# Designing an antibody Fv against a Rhodococcus DUF7572 protein

The target is a DUF7572 domain-containing protein from Rhodococcus.

Target sequence: MPTATRIGTDIGGYAGVAHHYRLSEPLDGHDLVVVFAVDMPGTQHDETVIVGAREDGSAHLMNRLPGSLVGWADHEKALALAGYNVVDAVPDEGTSVDV

Starting Fv, numbered sequentially along each chain: VH: QVQLVQSGAEVKKPGASVKVSCKASGYTFTDYGMHWVRQAPGQGLEWIGYIDKDSDTTYYNQKFKNRVTMTRDTSTSTAYMELSRLRSEDTAVYYCARDDLDEDDDYEGMDIWGQGTTLTVSS VL: DIQMTQSPSSLSASVGDRVTITCKASQSELYEYLSSYNWYQQKPGKAPKLLIYAASNLQSGVPSRFSGSGSGTDFTLTISPVQAEDFATYYCQQMVLSVSTFGAGTKLELK

Predicted complex (target, then binder):
């Protein structure tokens, strides 16, 4: 089963609580993703969004990746919908205790 | 030639609906999403919404409170915007604009625009 | 909500002048990795035309007298030297995951 290893927690630069993950298998060509939950600006609903990302946590400006969903969900649930089992790690970029 | 050609001007009464078309040519229609933007007389640009290239998922400006519906027909390379329960404040020029995205440049913008469709809503 | 505060609302210039138009984003730090900032030119009766993308890159076919700069919350469009065809209205834009917000516009007038 593909895994998502958390390499960053509550990283800056995103609208909402954002976590950074390394994927064991690519998701639409991305080995790295950020998952964040947000009240999308200018719209009527909350979303949980998966976006392609770089090693420094910056995002690729593209459409929402598979597993993205309407409504508030925890980050592991969105990745599970995308087909990944989450494995927690403490990466070089982050030191905060995750929820 | 890459272009977006919109349907002609419309005159409507309050409470009516309008459906504006935007026909694309000169590019692969399914490779790009579509925005709709309006401009009231003497005013600035106002984003209405977006329809996604991969899934036809739509994202709407909350100001329009479910009065807007965006669709597209890939067989005719045509996008549509329908605005219902029209008010005099909806008098504006309505534009379609192609969503252009480049992951390597961290860019998303509106690189090609239609000529605009004038909507007049009056009693 | 995201707001783009654009200034000035209008300015007058002569051919040959240098003009600067500014935009300030209300929530750049929350959207640092999700945002693209663009500039558009609009002439009366015409659709807007993309000039500058991703803060500082010239769109194909745009003359080098246009330049964009900025980072974080503050973005600038500079026209130097102004030409007769540059009298128009200019808009900045923030794009976040296909959700767009425009500045109120700056009208550049001949004086």
């Amino acid at each position: 089963m593909p895994t998502a290893t958390r390499i960053g927690t509550d990283i800056g630069g995103y609208a909402g609580v954002a976590h950074h993950y390394r994927l064991s298998e690519p998701l639409d060509g991305h080995d790295l993703v950020v998952v964040f939950a947000v009240d999308m600006p200018g719209t009527q609903h909350d979303e949980t969004v998966i976006v392609g990302a770089r090693e420094d946590g910056s995002a690729h400006l593209m459409n929402r990746l598979p597993g993205s969903l309407v409504g508030w969900a925890d980050h592991e649930k969105a990745l599970a919908l995308a087909g990944y089992n989450v494995v927690d790690a403490v990466p070089d970029e982050g030191t905060s205790v995750d929820v | 030639q890459v272009q977006l050609v919109q349907s002609g001007a419309e005159v409507k009464k309050p409470g009516a609906s309008v459906k504006v078309s935007c026909k694309a040519s000169g590019y692969t229609f399914t490779d790009y999403g579509m925005h709709w933007v309006r401009q009231a007389p003497g005013q600035g640009l106002e984003w209405i919404g977006y329809i996604d290239k991969d899934s036809d998922t739509t994202y709407y400006n909350q100001k329009f409170k479910n009065r807007v519906t965006m669709t597209r027909d890939t067989s005719t390379s045509t996008a549509y915007m329908e605005l219902s329960r029209l008010r005099s404040e909806d008098t504006a020029v309505y534009y379609c604009a192609r969503d252009d995205l480049d992951e390597d440049d961290d860019y998303e913008g509106m690189d090609i625009w239609g000529q605009g469709t004038t909507l007049t809503v009056s009693s | 909500d995201i707001q783009m505060t654009q200034s000035p609302s209008s300015l007058s210039a002569s051919v040959g002048d240098r003009v600067t138009i500014t935009c300030k984003a209300s929530q750049s730090e929350l959207y640092e990795y999700l945002s693209s900032y663009n500039w558009y030119q609009q002439k009366p009766g015409k659709a807007p035309k993309l000039l500058i993308y991703a803060a500082s890159n010239l769109q194909s076919g745009v003359p080098s007298r246009f330049s964009g700069s900025g980072s974080g919350t503050d973005f600038t469009l500079t026209i130097s030297p102004v030409q007769a065809e540059d009298f128009a209205t200019y808009y900045c834009q923030q794009m976040v995951l296909s959700v767009s917000t425009f500045g109120a516009g700056t009208k550049l007038e001949l004086k």

Every structure and outcome here is a computed prediction, and none has been verified by measurement.

1. Can VL Y31L + L97M out-bind the starting design? No, it is predicted to fall short. In CDR-L3, VL Met97 keeps leucine's contacts with target Phe36 and Met40 and also reaches Val49, Met62 and Arg64. In CDR-L1, however, VL Leu31 loses the tyrosine's hold on target Ala15 and Pro41, and both its neighbours lose backbone hydrogen bonds to the target. That loss may outweigh the gain, and the starting design stays.

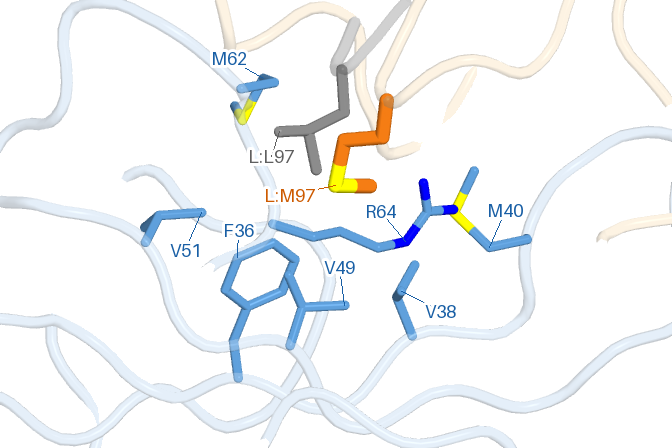
VL L97M, with the old side chain in gray, the new one in orange, and target residues including Phe36, Met40 and Arg64 in blue. Each close-up shows one of several predicted models, with close polar atoms joined by dashes; the text counts only contacts that most of the models share.

2. How does VL Y31F + Y33R + V99P change binding? It sharply erodes predicted binding. Beforehand, VL Tyr31 meets target Ala15 and Pro41, VL Tyr33 lies against two target loops, Gly12–Tyr14 and Gly57–Ala59, and VL Val99 touches target Met40 and Thr43. The new design cannot be placed reliably on the target, so its contacts cannot tell us which change is responsible.

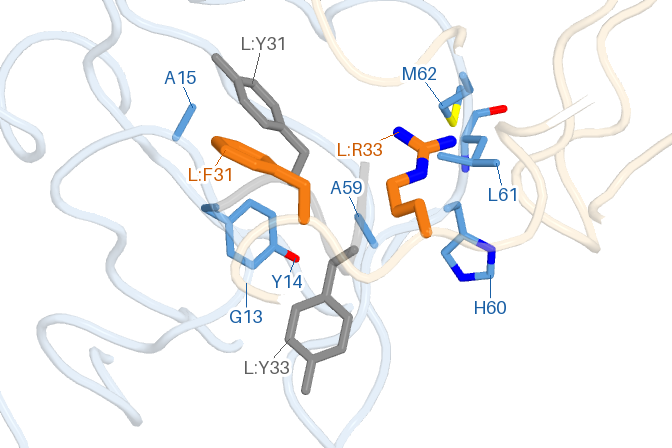
VL Y33R + Y31F, laid onto the earlier design's pose, near target Gly13, Tyr14, Ala15 and Ala59.

3. Does VL L30K + E32K + L97F tighten or loosen the modelled complex? It tightens it. VL Phe97 adds target Val49, Met62 and Arg64 to leucine's contacts with Phe36 and Met40, and a broad ring plausibly suits this largely hydrophobic patch. VL Lys32 keeps the backbone bond to target Gly13, while VL Lys30 loses the one to Ala15. Elsewhere, VH Asp52 gains a salt bridge to target Arg64, and VH Tyr59 a hydrogen bond to target Glu47. We cannot divide the credit here, and all three changes carry forward.

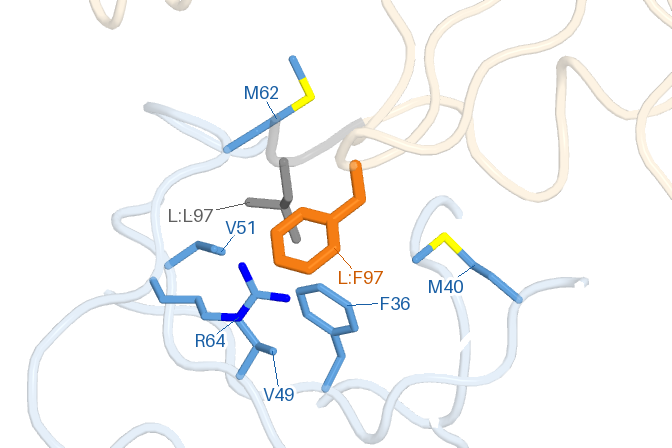
VL L97F among target Phe36, Met40, Val49, Met62 and Arg64.

4. Does VH T57V affect how the antibody binds? It seems to: predicted binding improves. In CDR-H2, VH Thr57 only grazes target Val70, whereas valine rests against target Glu47, and VH Tyr60 gains a contact with target Gln44. Replacing a hydroxyl with a methyl preserves the branched shape and may fit the nonpolar stem of the glutamate better. The change is kept.

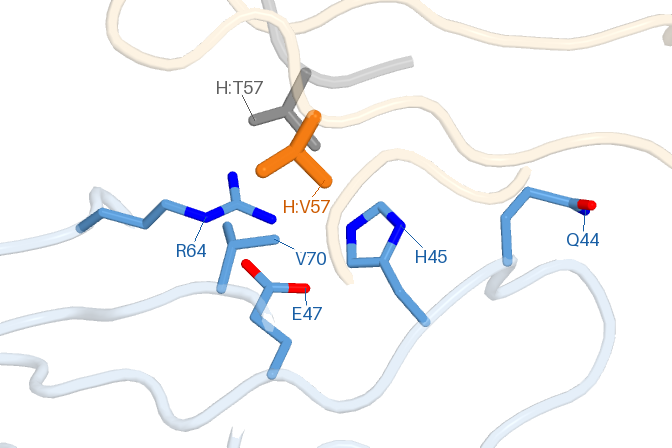
VH T57V beside target Gln44, Glu47 and Val70.

5. Is VH E103A + VL K32P + VL Y33E bad news for binding? Yes, predicted binding suffers badly. No dependable pose emerges, so we reason from the old contacts. VH Glu103 only brushes target His60 and Leu61, but VL Lys32 and Tyr33 both form backbone bonds with target Gly13. Proline, rigid and lacking an amide hydrogen, could upset that pairing, while glutamate replaces a well-seated ring with a charge.

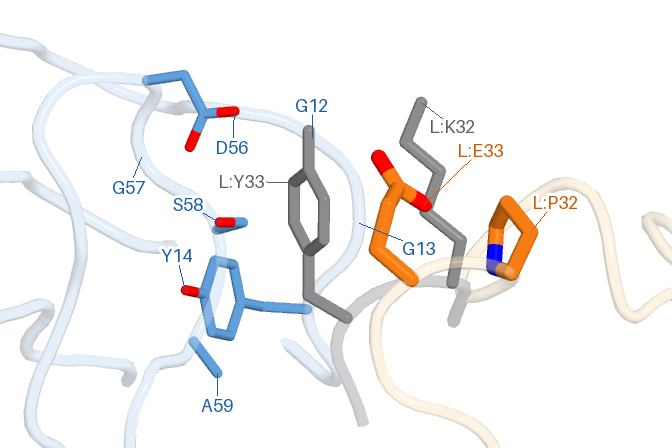
VL Y33E + K32P, laid onto the earlier design's pose, near target Gly13, Tyr14, Asp56 and Ser58.

6. Can VH Y59W + VH Y107E + VL L34F beat the best design so far? No, it falls far short in the model. VH Tyr59 touches target Met40 and Thr43 and hydrogen-bonds to Glu47 and Arg64; tryptophan trades all this for a contact with target His45. VH Glu107 loses a faint touch on target Met62. VL Phe34 gives up target Ala15 but reaches Val51, Ala59, Leu61 and Met62. The wider hydrophobic contact may fail to repay the lost hydrogen bonds.

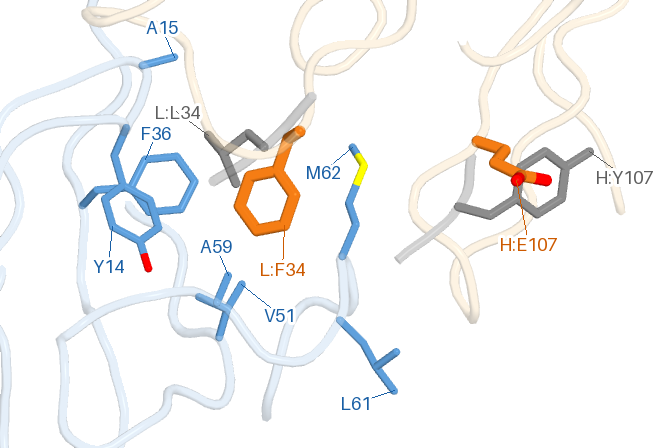
VL L34F + VH Y107E with target Tyr14, Phe36, Leu61 and Met62.

7. What does VH T58I + VL Y33L do to binding? It greatly erodes predicted binding. VL Leu33 keeps the backbone bond to target Gly13 but, unlike tyrosine, misses Gly57. VH Ile58 loses threonine's slight contact with target Gly42 and Gln44. Nearby, VH Asp52, Lys53 and Val57 let go of target Arg64, Asn63 and Glu47, respectively, so a shifted CDR-H2 may be part of the cost.

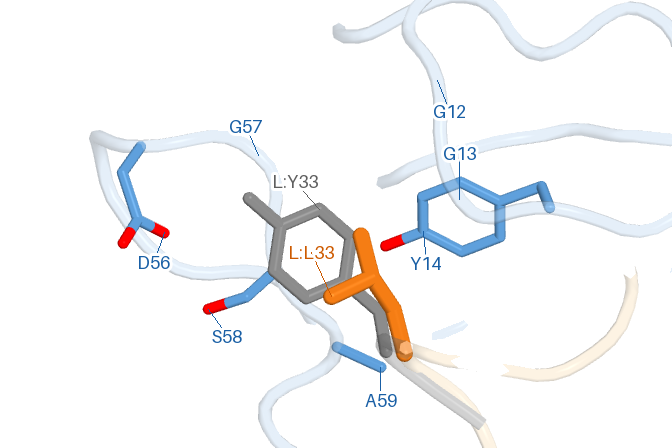
VL Y33L beside target Gly13, Tyr14, Gly57 and Ser58.

8. In the model, does VH E108V + VL K32T + VL L34T tighten or loosen the complex? It loosens it considerably. VL Leu34 sits against target Tyr14, Ala15 and Phe36. Threonine keeps only Tyr14 of these, though it gains target Met62 and a backbone bond to Gly13. VL Thr32 retains its own backbone bond, and VH Val108 loses a marginal contact with target Met62. Reduced hydrophobic cover at VL position 34 is a plausible cause, though it is not tested alone.

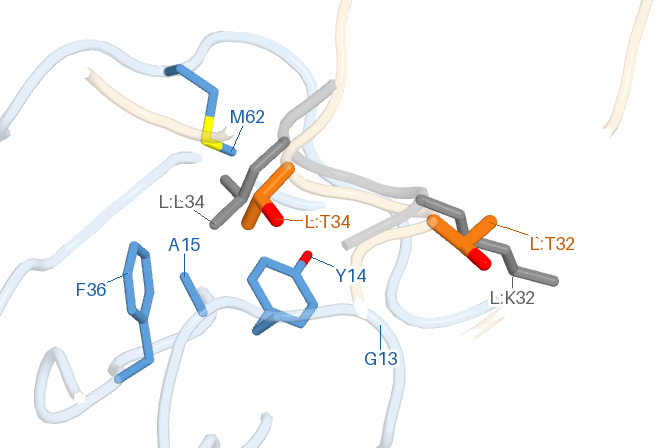
VL L34T + K32T with target Gly13, Tyr14, Ala15, Phe36 and Met62.

9. Does VH Y59I make a difference? It appears to: modelled binding weakens. Isoleucine touches target Thr43 and His45, but loses Met40 and the hydrogen bonds to Glu47 and Arg64. VH Val57 also parts from target Glu47, and VL Phe97 from target Met40. This single change suggests that the site favors tyrosine's combination of a ring and a hydroxyl able to reach charged partners.

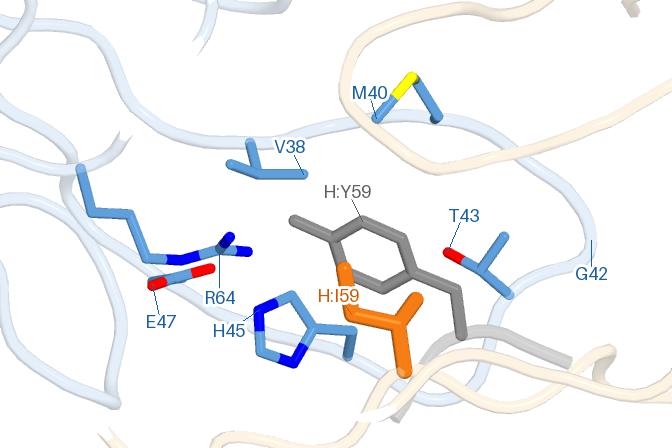
VH Y59I among target Met40, Thr43, His45, Glu47 and Arg64.

10. Does VH V57T + VL F97L spell trouble? Yes, binding is expected to suffer. Both changes restore starting residues. VH Thr57 loses valine's contact with target Glu47. VL Leu97 keeps target Phe36 and Met40 and gains a backbone hydrogen bond to Arg64, but no longer reaches Val49. The salt bridge from VH Asp52 to target Arg64 also goes. Either reversal could contribute, and neither is kept.

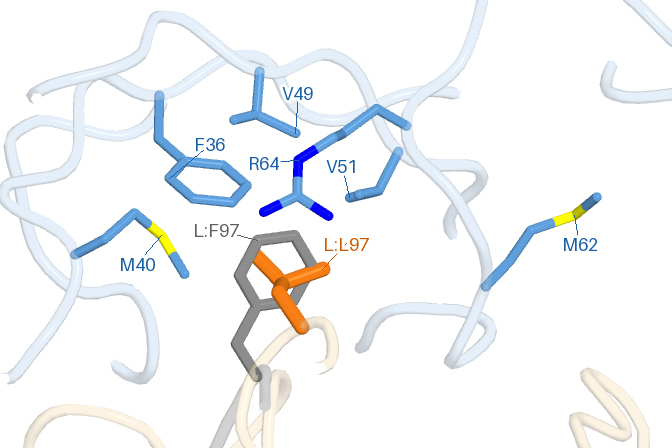
VL F97L near target Phe36, Met40, Val49 and Arg64.

11. Can VH E103D + VL K30L + VL F97L out-bind the best design so far? No, the prediction puts it far behind. Locally, little looks amiss: VH Asp103 exchanges faint contacts with target His60 and Leu61 for one with Met62, VL Leu30 regains the backbone bond to target Ala15, and VL Leu97 still meets target Phe36, Met40 and Val49. The cost may lie in CDR-H2, where VH Asp52, Val57 and Tyr59 lose their links to target Arg64, Glu47 and Met40, respectively.

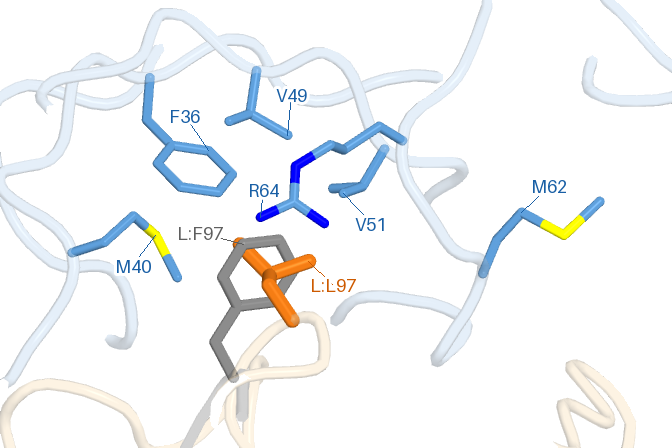
VL F97L with target Phe36, Met40, Val49 and Met62.

12. How does VH Y107G + VL S35T alter binding? It boosts predicted binding. VH position 107, in CDR-H3, only skims target Met62 as either tyrosine or glycine. VL Thr35 now brushes the same methionine, where serine has no lasting contact, and VL Leu34 settles against it too. Removing a bulky ring may give the loops room to adjust, but these small contact shifts do not fully explain the gain. Both changes carry forward.

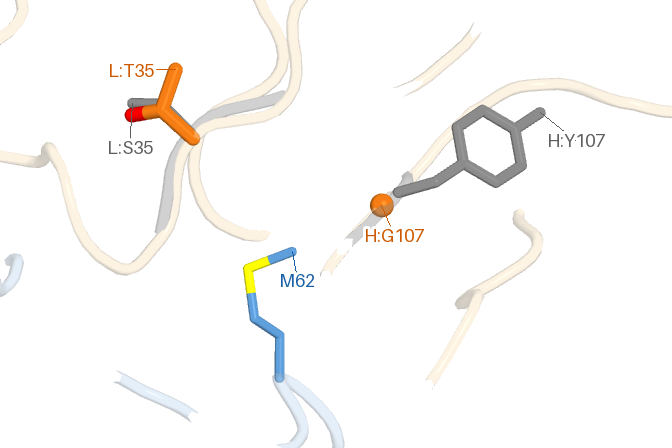
VH Y107G + VL S35T beside target Met62.

13. Is the computed complex tighter or looser with VL Y33K? It is looser. Lysine preserves much of what tyrosine does, including the backbone bond to target Gly13 and contacts with Tyr14, Gly57 and Ser58. At target Gly12, a hydrogen bond replaces close packing, and farther off VH Tyr59 loses target Met40. A flat, rigid ring probably suits these glycine-containing loops better than a flexible, charged chain.

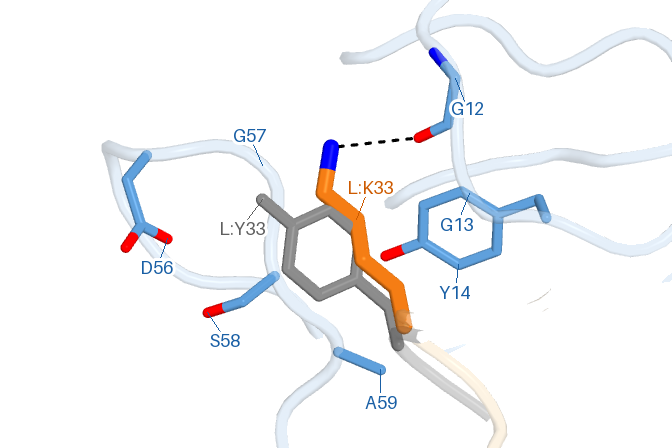
VL Y33K beside target Gly12, Gly13, Tyr14, Gly57 and Ser58.

14. Does VL K30Q + Y33H + F97L affect binding? It seems to: predicted binding weakens. VL Gln30 loses the backbone bond that lysine now makes with target Tyr14. VL His33 hydrogen-bonds to target Gly12 but misses Gly57, and VL Leu97 loses target Phe36 and Met40. The VH Asp52 salt bridge disappears again. Each position gives something up, so we cannot blame just one.

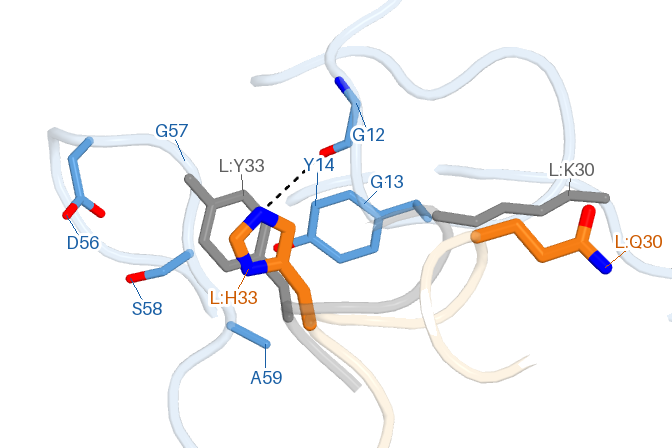
VL Y33H + K30Q near target Gly12, Gly13, Tyr14 and Gly57.

15. Is VL Y31I + K32N + F97Y bad news? Yes, modelled binding suffers heavily. In the best design so far, VL Tyr31 touches target Ala15 and Met40, VL Lys32 pairs with the backbone of target Gly13, and VL Phe97 occupies the hydrophobic patch. Removing one ring and burying a hydroxyl on another could both be costly, but with no trustworthy pose for this design, that remains conjecture.

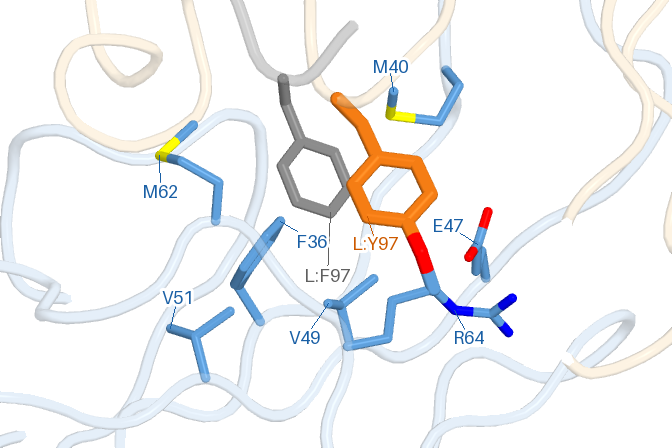
VL F97Y with target Phe36, Met40, Glu47, Val49 and Arg64.

16. Can VH D106G + VL L34Y overtake the best design so far? No, it is predicted to fall far short. Glycine removes the carboxylate with which VH Asp106 forms a salt bridge to target Arg54. Tyrosine adds bulk and polarity where VL Leu34 nestles among target Tyr14, Ala15, Phe36 and Met62. Either could hurt, and the new complex is too uncertain to show which does.

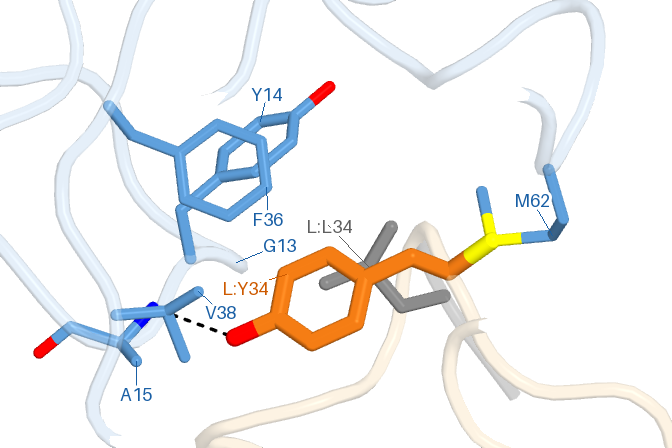
VL L34Y among target Tyr14, Ala15, Phe36 and Met62.

17. What does VL F97L do on its own? It severely erodes predicted binding. Leucine keeps target Val49, Met62 and Arg64 and adds a backbone hydrogen bond to Arg64, but loses Phe36 and Met40. VH Asp52 releases target Arg64, and VH Val57 target Glu47, as in every design with this reversal. With the change isolated, we can infer that the ring both spans the patch and helps seat the target against CDR-H2.

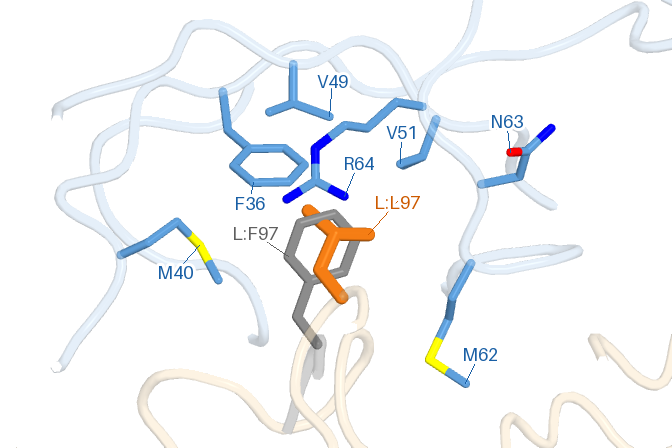
VL F97L amid target Phe36, Met40, Val49, Met62 and Arg64.

The best design overall is design 12, which carries VH T57V + Y107G and VL L30K + E32K + S35T + L97F. It is predicted to bind far better than the start, and its interface is modelled with confidence.

Final sequence: VH: QVQLVQSGAEVKKPGASVKVSCKASGYTFTDYGMHWVRQAPGQGLEWIGYIDKDSDVTYYNQKFKNRVTMTRDTSTSTAYMELSRLRSEDTAVYYCARDDLDEDDDGEGMDIWGQGTTLTVSS VL: DIQMTQSPSSLSASVGDRVTITCKASQSEKYKYLTSYNWYQQKPGKAPKLLIYAASNLQSGVPSRFSGSGSGTDFTLTISPVQAEDFATYYCQQMVFSVSTFGAGTKLELK

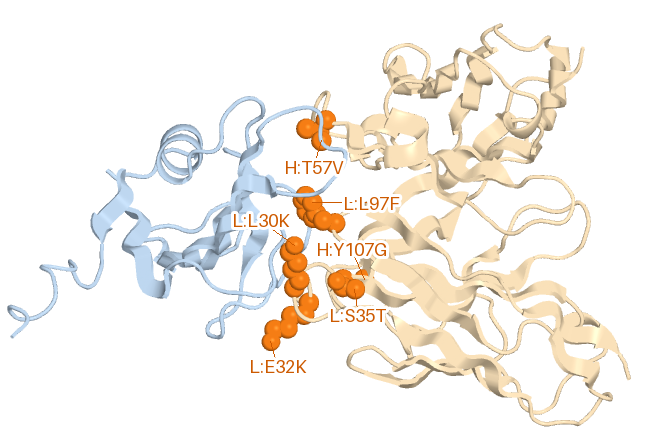
The whole final complex, with the target in pale blue, the binder in pale orange and the side chains that differ from the start as orange spheres.

So what does this target want from a binder? The predictions favor phenylalanine at VL 97, spanning target Phe36, Met40, Val49, Met62 and Arg64. Beside it, they favor tyrosine at VH 59, hydrogen-bonding to target Glu47 and Arg64, and a small nonpolar valine at VH 57. Tyrosine is also preferred at VL 33, against the target loops around Gly13 and Gly57. Single changes support all four preferences.

Less directly, the predictions favor a medium-sized hydrophobic leucine at VL 34, tyrosine at VL 31, and a CDR-L1 backbone free to pair with target Gly13 and Tyr14. The best design also has aspartates at VH 52 and 106 facing target Arg64 and Arg54, and benefits from VH Gly107 and VL Thr35 as a pair. The predictions argue against replacing the key rings with aliphatic or charged chains and, more tentatively, against resizing VL Leu34 or accepting new local contacts at the expense of those made by CDR-H2.